# Side-chain changes in a minibinder against gamma-glutamylcyclotransferase

The target was gamma-glutamylcyclotransferase from Natronomonas.

Target sequence: MTDTGFPEGELGIIVIGSLLHRDELGYLFDGLPDRSARVRLDGYRRVFDAVADRRETVGDRRAVLNLHSADAWCNGVLVTDLSPREFGIYARRETTYRFEIVDSDAVTCYEHESVDPPDEIIVASDAPSHADVKPIPSYVKTCLSGARQWGETFYDEFLETTAVASGESLRSYLDIDRK

Starting binder sequence: MDDEEEYYERRRRYFESIISAFTLAKRTFNNEEELVEALRDALDRDDAIDFVDWLQRNDGDDFLLRLLERVLEDD

Predicted complex (target, then binder):
Amino acid sequence: MTDTGFPEGELGIIVIGSLLHRDELGYLFDGLPDRSARVRLDGYRRVFDAVADRRETVGDRRAVLNLHSADAWCNGVLVTDLSPREFGIYARRETTYRFEIVDSDAVTCYEHESVDPPDEIIVASDAPSHADVKPIPSYVKTCLSGARQWGETFYDEFLETTAVASGESLRSYLDIDRK
Amino acid sequence: MDDEEEYYERRRRYFESIISAFTLAKRTFNNEEELVEALRDALDRDDAIDFVDWLQRNDGDDFLLRLLERVLEDD
């Protein structure tokens, strides 16, 4: 809080992949769940087409999640009120991505979610992409486990709004029955 | 592309990622001390040294160079 009485909540991020897992997210950020909310993010497409530096070897066909500007949507978790230290640690984790400001109009909280609105919302996006790669199985398991921790509706929407590099939906790729 | 070229390409992308992050953070964290603190957590010392060299060779952002010099100031 500043001397002007203006409350915190200045910088937020939306996480969309392995950081959905509460163990991963809780390692970076204290004070959850008070400053996190499930959100819909319009204008972006989530795809397993990024090769992360810390997992890459030359010619490796393995992928983690990426985010692209597109006429689409995906879900994620908004974390608000990042400290400088938290932002630095987050940036260190996301070194293969670019960072973008997201229009607040593109972000809609899930029903009954409420956090103080941040001044700016950032996503990690546009990592180098590859067309003929397949998801890393252990990374997928972390993402699915994480997504399910936010509820069955969130999990179902994660499956429906995530694609693999071929363009196939993640649900179809994993052969998960619709309910 | 040989292994050496791929290594430098990956280092370039890493440094560009940090540039993009801190260009955005500058809009929110109005205090250079806060930005230096964040940058110190975003980079280890060896990477910060390499990043300074990279920025200097590529006519990089004077703002980031100033922050990195503070990150690298004495232990």

All structures and outcomes below are a model's predictions, plausible but untested by experiment.

## 1. Position 29

The first trial changed F to W at position 29, in the loop after the binder's first helix, where F29 lay against target residues L11, S83, P84 and F87. The modelled interface improved, and this design became the running best. W29 kept those neighbours and added a hydrogen bond to the backbone of target G9. Tryptophan probably suited the site because it combines a broad nonpolar face with an NH donor that phenylalanine lacks.

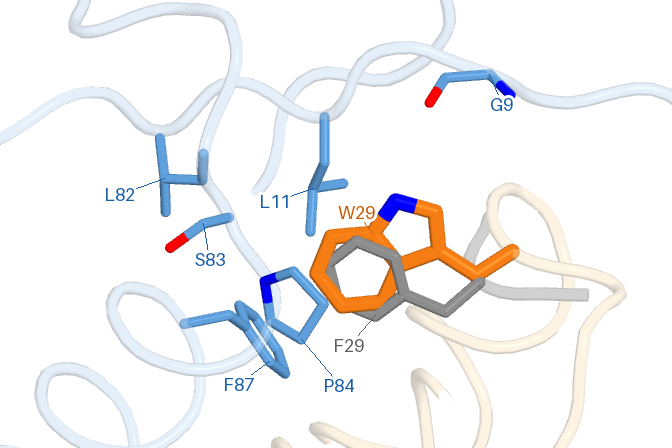
F to W at position 29 near target G9, L11, P84 and F87, with the old side chain gray, the new one orange and target residues blue. Only one of the repeated predictions is pictured each time, with dashes for its possible hydrogen bonds; the description keeps to bonds found in a majority of the models.

## 2. Position 41

D to G at position 41, in the second helix, removed an aspartate that touched target G88 and formed a salt bridge with target R85. The mutation improved the modelled interface and was carried forward. G41 only grazed the target, but binder E37 took over the salt bridge and binder R40 settled against R85. This rearrangement may have outweighed the contacts lost along the first helix, including a hydrogen bond from binder S20 to the backbone of target F99.

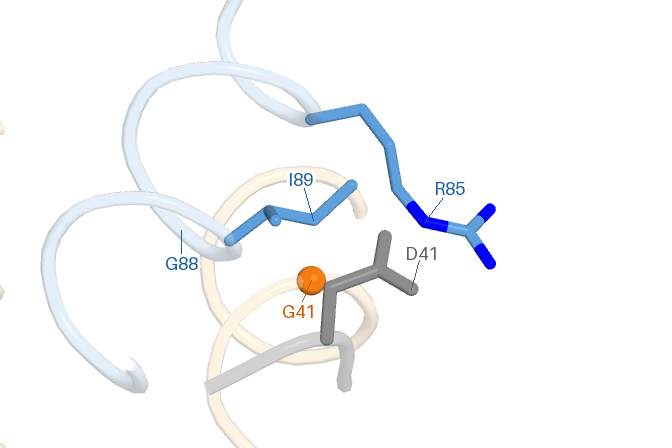
D to G at position 41, beside target R85, G88 and I89.

## 3. Position 33

E to V at position 33 replaced a second-helix residue that had no lasting contact with the target. The modelled interface was essentially unchanged, and E33 stayed. Valine did not engage the target either, which probably explained why losing the charge mattered so little.

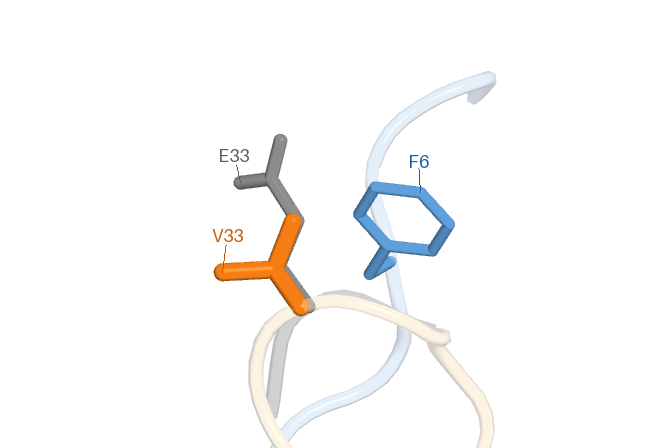
E to V at position 33, shown with target F6.

## 4. Position 10

In the first helix, R10 only brushed target R54 in the running best. Changing R to K at position 10 made no appreciable difference to the modelled interface and was not retained. Lysine preserved the positive charge and found no stable partner, so little seemed to have been gained or lost.

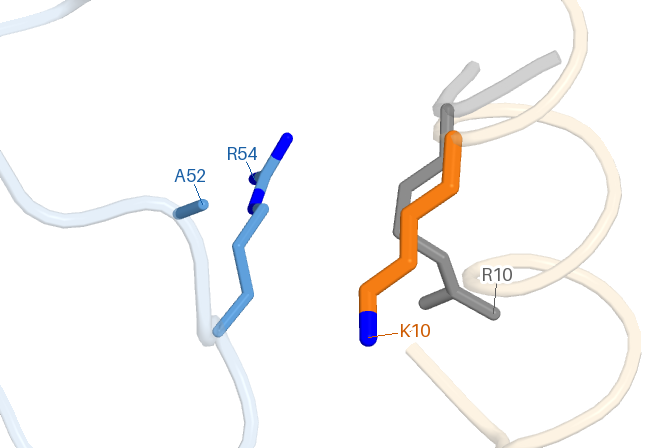
R to K at position 10, shown with target A52 and R54.

## 5. Positions 17 and 34

This trial combined S to P at position 17 with E to S at position 34. In the first helix, S17 rested on target T95 and hydrogen-bonded to the backbones of T95 and Y97; in the second, E34 touched target P84. The modelled interface held level, and the running best stood. P17 kept the T95 contact without the hydrogen bonds, while S34 touched target F6 as well as P84. Either the bonds were dispensable or new contacts offset their loss.

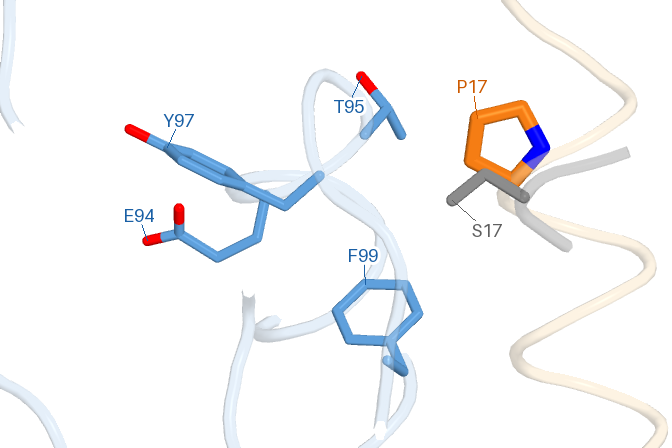
S to P at position 17, near target E94, T95, Y97 and F99.

## 6. Positions 24 and 30

L to I at position 24 was paired with N to K at position 30. L24, in the first helix, lay against F99, I101 and I122 on the target's strands, whereas loop residue N30 scarcely reached target E8. The modelled interface improved, and both mutations entered the running best.

I24 touched target L11, F87, F99 and I122, and binder S20 regained its hydrogen bond to F99. K30 merely skimmed target G5. The branched isoleucine may have fitted this hydrophobic patch better, although neither mutation was tested alone.

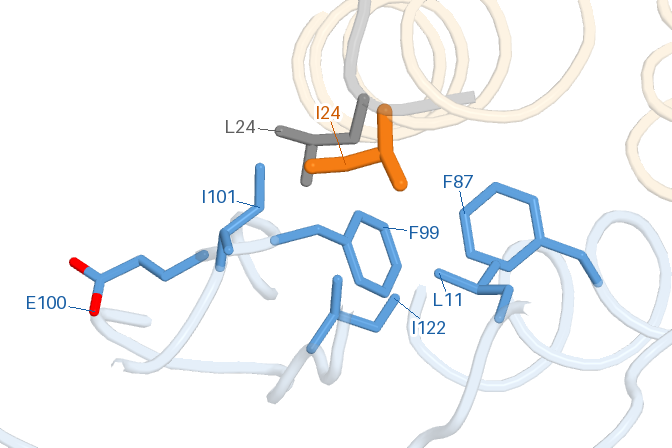
L to I at position 24, among target L11, F87, F99, I101 and I122.

## 7. Positions 21 and 44

The mutations were A to Y at position 21 and D to Y at position 44. A21, in the first helix, sat against target F87 and F99, and loop residue D44 formed a salt bridge with target R92. The modelled interface deteriorated sharply, and the pair was discarded.

Y21 additionally reached target G88 and A91, hydrogen-bonding to the G88 backbone, but binder A25 lost contact with F87. Y44 touched R92 without being able to pair with its charge. Crowding, the missing salt bridge or both could have been responsible.

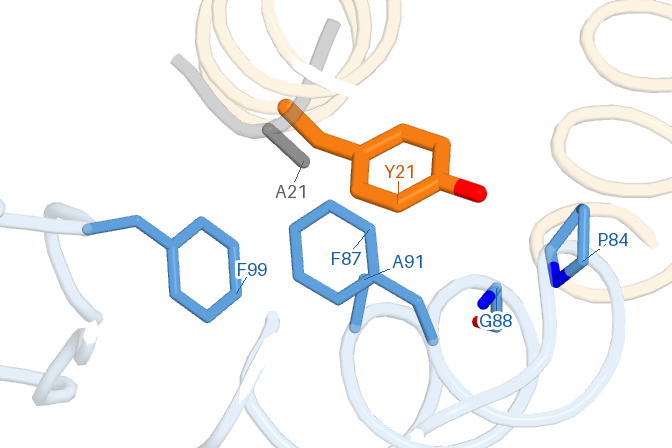
A to Y at position 21, near target F87, G88, A91 and F99.

## 8. Position 27

R to W at position 27 replaced a first-helix arginine that lay along target I101 and made a salt bridge with target E120. A large deterioration of the modelled interface followed, so R27 was kept. W27 held no consistent contact with the target, suggesting that its bulky, rigid ring system could not settle where the arginine had.

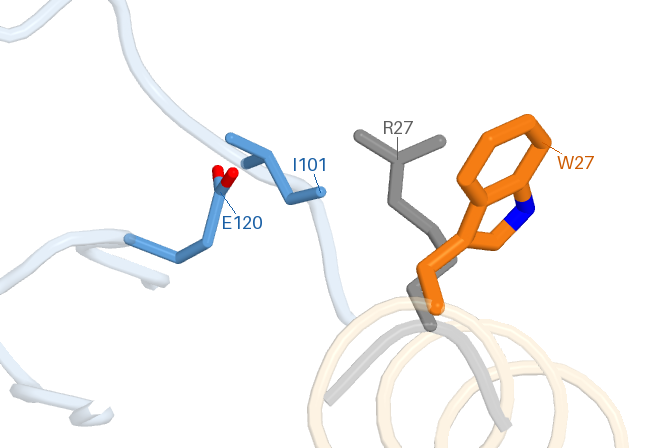
R to W at position 27, shown with target I101 and E120.

## 9. Positions 21, 37 and 40

This trial made A to L at position 21, E to Q at position 37 and R to K at position 40. A21 contacted target F87 and F99, while E37 and R40 met target R85 through a salt bridge and packing, respectively. The modelled interface deteriorated severely, leaving the running best in place.

L21 touched F87 and A91 but not F99. Binder A25 again left F87, and binder S17 lost its hydrogen bond to target Y97. Q37 offered R85 only a neutral hydrogen bond, and K40 hardly reached it. With both helices affected, no single mutation could be blamed.

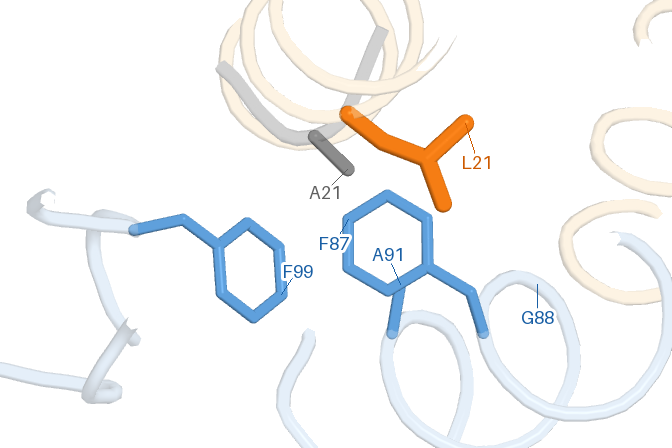
A to L at position 21, near target F87, G88, A91 and F99.

## 10. Position 21

A to W at position 21 was tried alone, replacing the methyl group that faced target F87 and F99. The modelled interface deteriorated, and alanine was retained. W21 kept both contacts and added target A91, yet binder I24 and A25 came away from F87, and S17 lost its bond to target Y97. New contacts elsewhere included a salt bridge from binder D47 to target R92, but binder E34 also approached the like charge of target E8.

Every larger residue tried at position 21 was accompanied by loss of the contact between A25 and F87, suggesting that bulk here wedged the helix out of place.

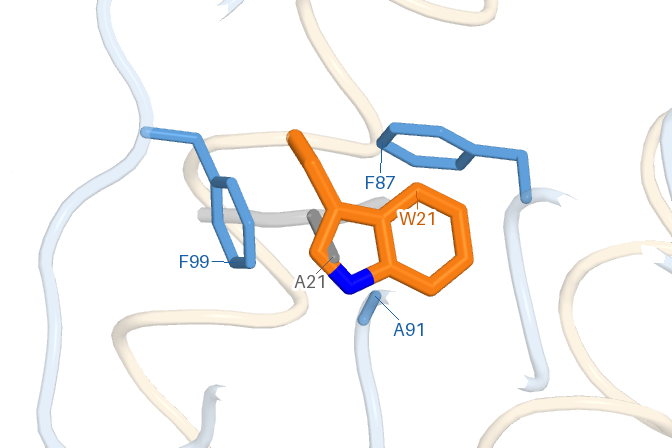
A to W at position 21, beside target F87, A91 and F99.

## 11. Position 37

E to R at position 37 reversed the charge of the residue that formed the salt bridge with target R85. This caused the modelled interface to deteriorate, and E37 stayed. R37 made only glancing contact with target P84 and R85. An attraction had probably given way to repulsion between arginines.

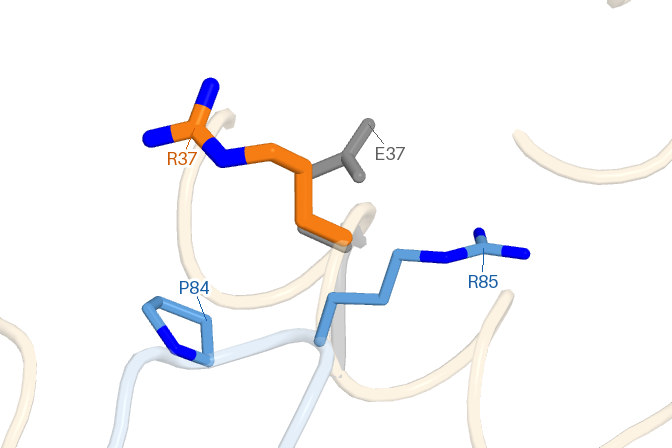
E to R at position 37, near target P84 and R85.

## 12. Position 17

S to A at position 17 removed the hydroxyl of a residue that touched target T95 and hydrogen-bonded to the Y97 backbone. The modelled interface neither improved nor deteriorated noticeably, and serine remained. A17 still rested on T95. As with proline, the result suggested that the hydrogen bond contributed little, perhaps because water can satisfy such groups equally well.

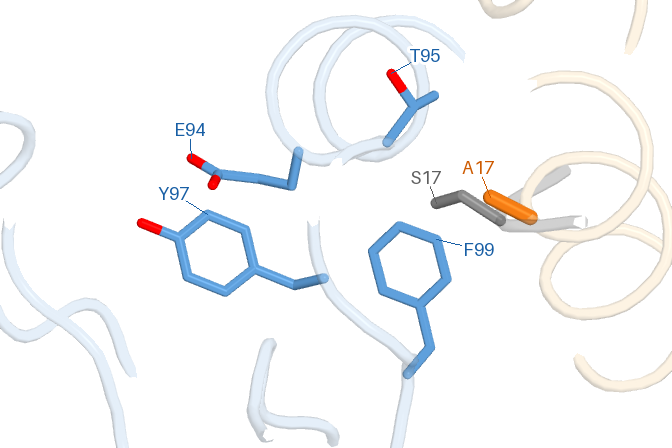
S to A at position 17, near target E94, T95, Y97 and F99.

## 13. Positions 6, 24 and 34

The trial joined E to D at position 6, I to Y at position 24 and E to P at position 34. E6 had no regular target partner, I24 contacted target L11, F87, F99 and I122, and E34 touched target P84. Together the mutations made the modelled interface deteriorate, and none was kept.

D6 remained unengaged, and P34 added target F6 and P7. Y24 exchanged L11 and F87 for target E100 and I101, while binder R27 lost its packing against I101. A poorly fitting tyrosine was a plausible cause, though proline might also have disturbed the second helix.

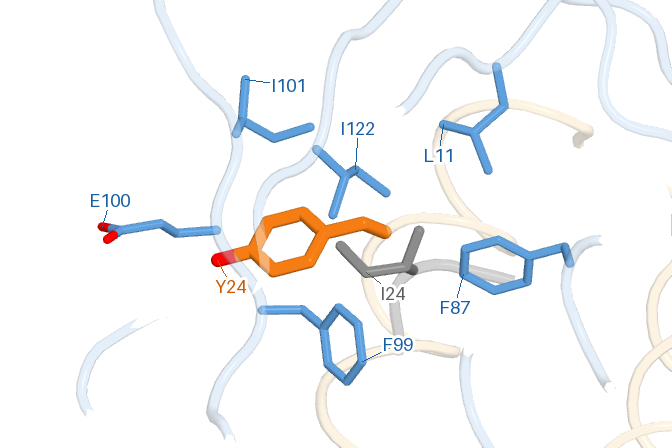
I to Y at position 24, shown with target L11, F87, F99, E100, I101 and I122.

## 14. Positions 24 and 44

Here I to Y at position 24 was combined with D to N at position 44, altering the residue on the target's hydrophobic patch and the salt-bridge partner of target R92. The modelled interface deteriorated greatly, and the running best was unaltered.

Y24 again missed target L11 and F87. It hydrogen-bonded to the backbone of target F99, while binder S20 lost its own bond there. Neutral N44 scarcely met R92. Both trials that removed D44 fared very badly, hinting that its charge mattered, but each also enlarged a residue in the first helix.

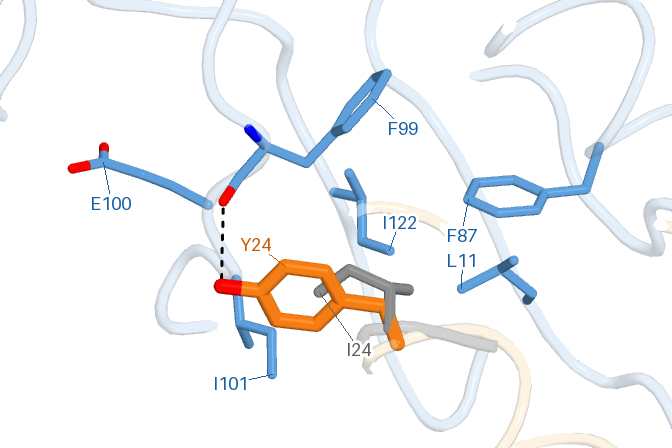
I to Y at position 24, among target L11, F87, F99, I101 and I122.

## 15. Positions 27 and 34

R to Q at position 27 was made with E to D at position 34. R27 had engaged target I101 and E120, and E34 target P84. The modelled interface stayed much the same, and neither mutation was adopted. D34 still touched P84, whereas Q27 only brushed target P7, I101 and E120. The salt bridge therefore appeared dispensable, and its loss alone was unlikely to explain the result with W27.

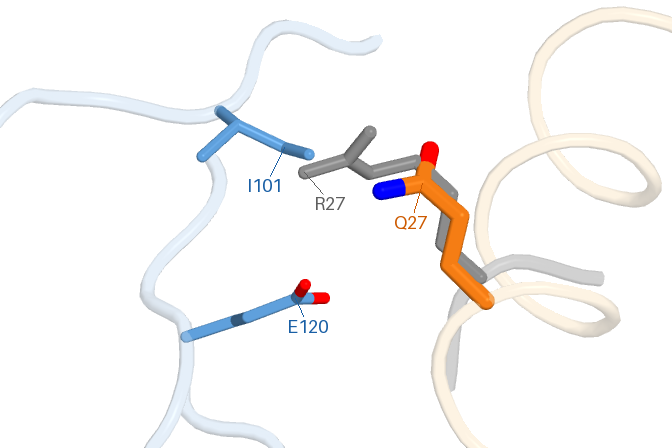
R to Q at position 27, shown with target I101 and E120.

## 16. Positions 14, 28 and 38

This trial introduced Y to M at position 14, T to V at position 28 and A to F at position 38. In the first helix, Y14 touched target T95, and T28 grazed target P7, L11 and E120. In the second, A38 touched target P84. The modelled interface improved, and all three mutations joined the running best.

M14 kept the T95 contact. V28, with a methyl in place of a hydroxyl, nestled against target G9, L11 and E120, and F38 spread across target P84, F87 and G88. Fuller nonpolar packing was the likely benefit, although the individual contributions were not separated.

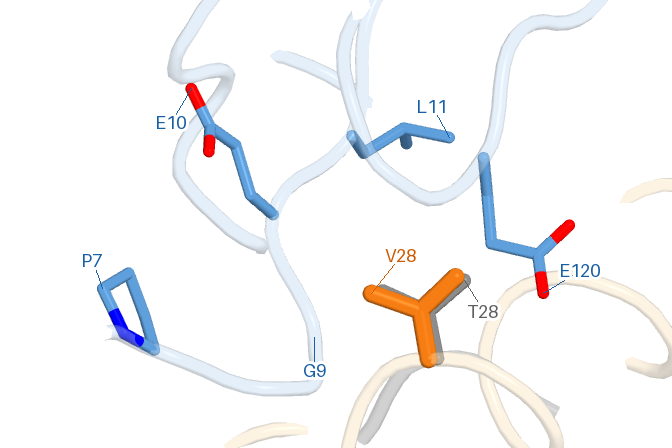
T to V at position 28, near target P7, G9, E10, L11 and E120.

## 17. Position 13

R to Q at position 13 replaced a first-helix residue that leaned on target P128. No meaningful change in the modelled interface resulted, so arginine stayed. Q13 kept P128 and added packing and a hydrogen bond to the backbone of target T96. These gains may have been cancelled elsewhere: binder R10 lost the salt bridge it had by then formed with target D53, and binder R27 lost packing against target E120.

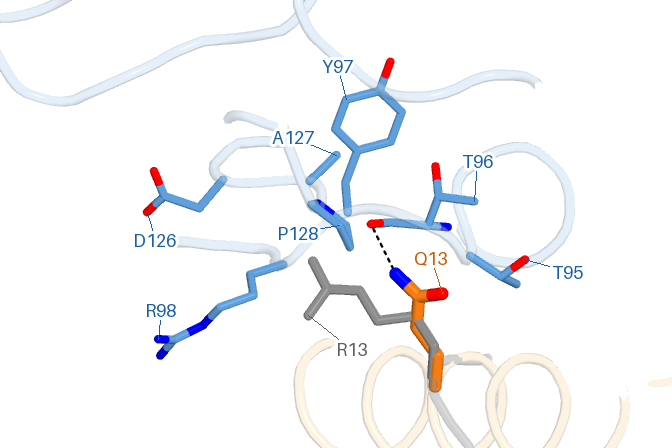
R to Q at position 13, near target T95, T96, Y97 and P128.

## 18. Position 27

R to Y at position 27 replaced the arginine that contacted target I101 and paired with target E120. The modelled interface was about as good as before, and the mutation was not taken up. Y27 lay against both residues and hydrogen-bonded to E120. Binder F38 also reached target A91, while R10 lost its bridge to target D53. Unlike tryptophan, tyrosine apparently fitted here, with its hydroxyl standing in for the charged group.

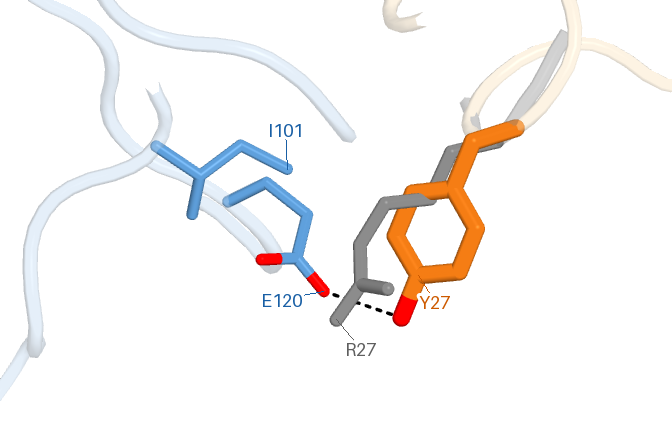
R to Y at position 27, beside target I101 and E120.

## What the target wants from a binder

The best design overall came from trial 16 and carried M14, I24, V28, W29, K30, F38 and G41. Its modelled interface was greatly improved over the start and was predicted with confidence.

Final binder sequence: MDDEEEYYERRRRMFESIISAFTIAKRVWKNEEELVEFLRGALDRDDAIDFVDWLQRNDGDDFLLRLLERVLEDD

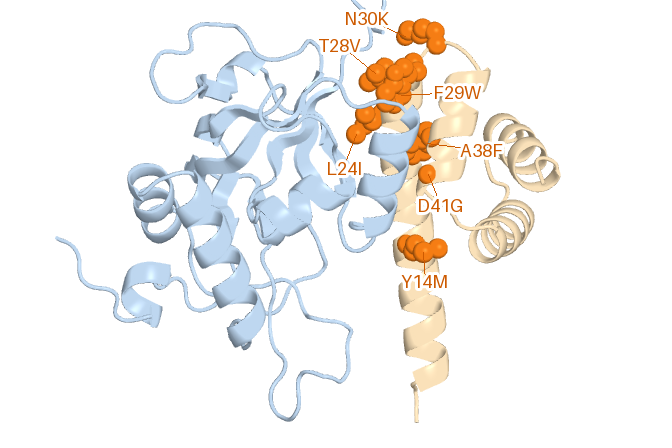
The whole final complex, with the target pale blue, the binder pale orange and side chains that differ from the start as orange spheres.

The predictions favored close nonpolar packing around target L11, P84, F87, F99 and I122. Binder positions 21, 24, 25, 28, 29 and 38 carried this core: alanine at 21 and 25, branched aliphatic residues at 24 and 28, and aromatic rings at 29 and 38. Tryptophan at 29 was beneficial by itself, whereas the support for I24, V28 and F38 came from combined mutations.

Along the target's helix, the predictions favored an acid at binder position 37 facing R85, glycine over aspartate at 41 and, less certainly, an acid at 44 facing R92. Positions 10, 13, 17 and 33 tolerated the replacements tried, and 27 accepted glutamine or tyrosine. The changes to avoid were bulk at 21, tryptophan at 27, a positive charge at 37 and probably tyrosine at 24. Extra contacts from an enlarged side chain did not appear to help when they displaced its neighbours from the target.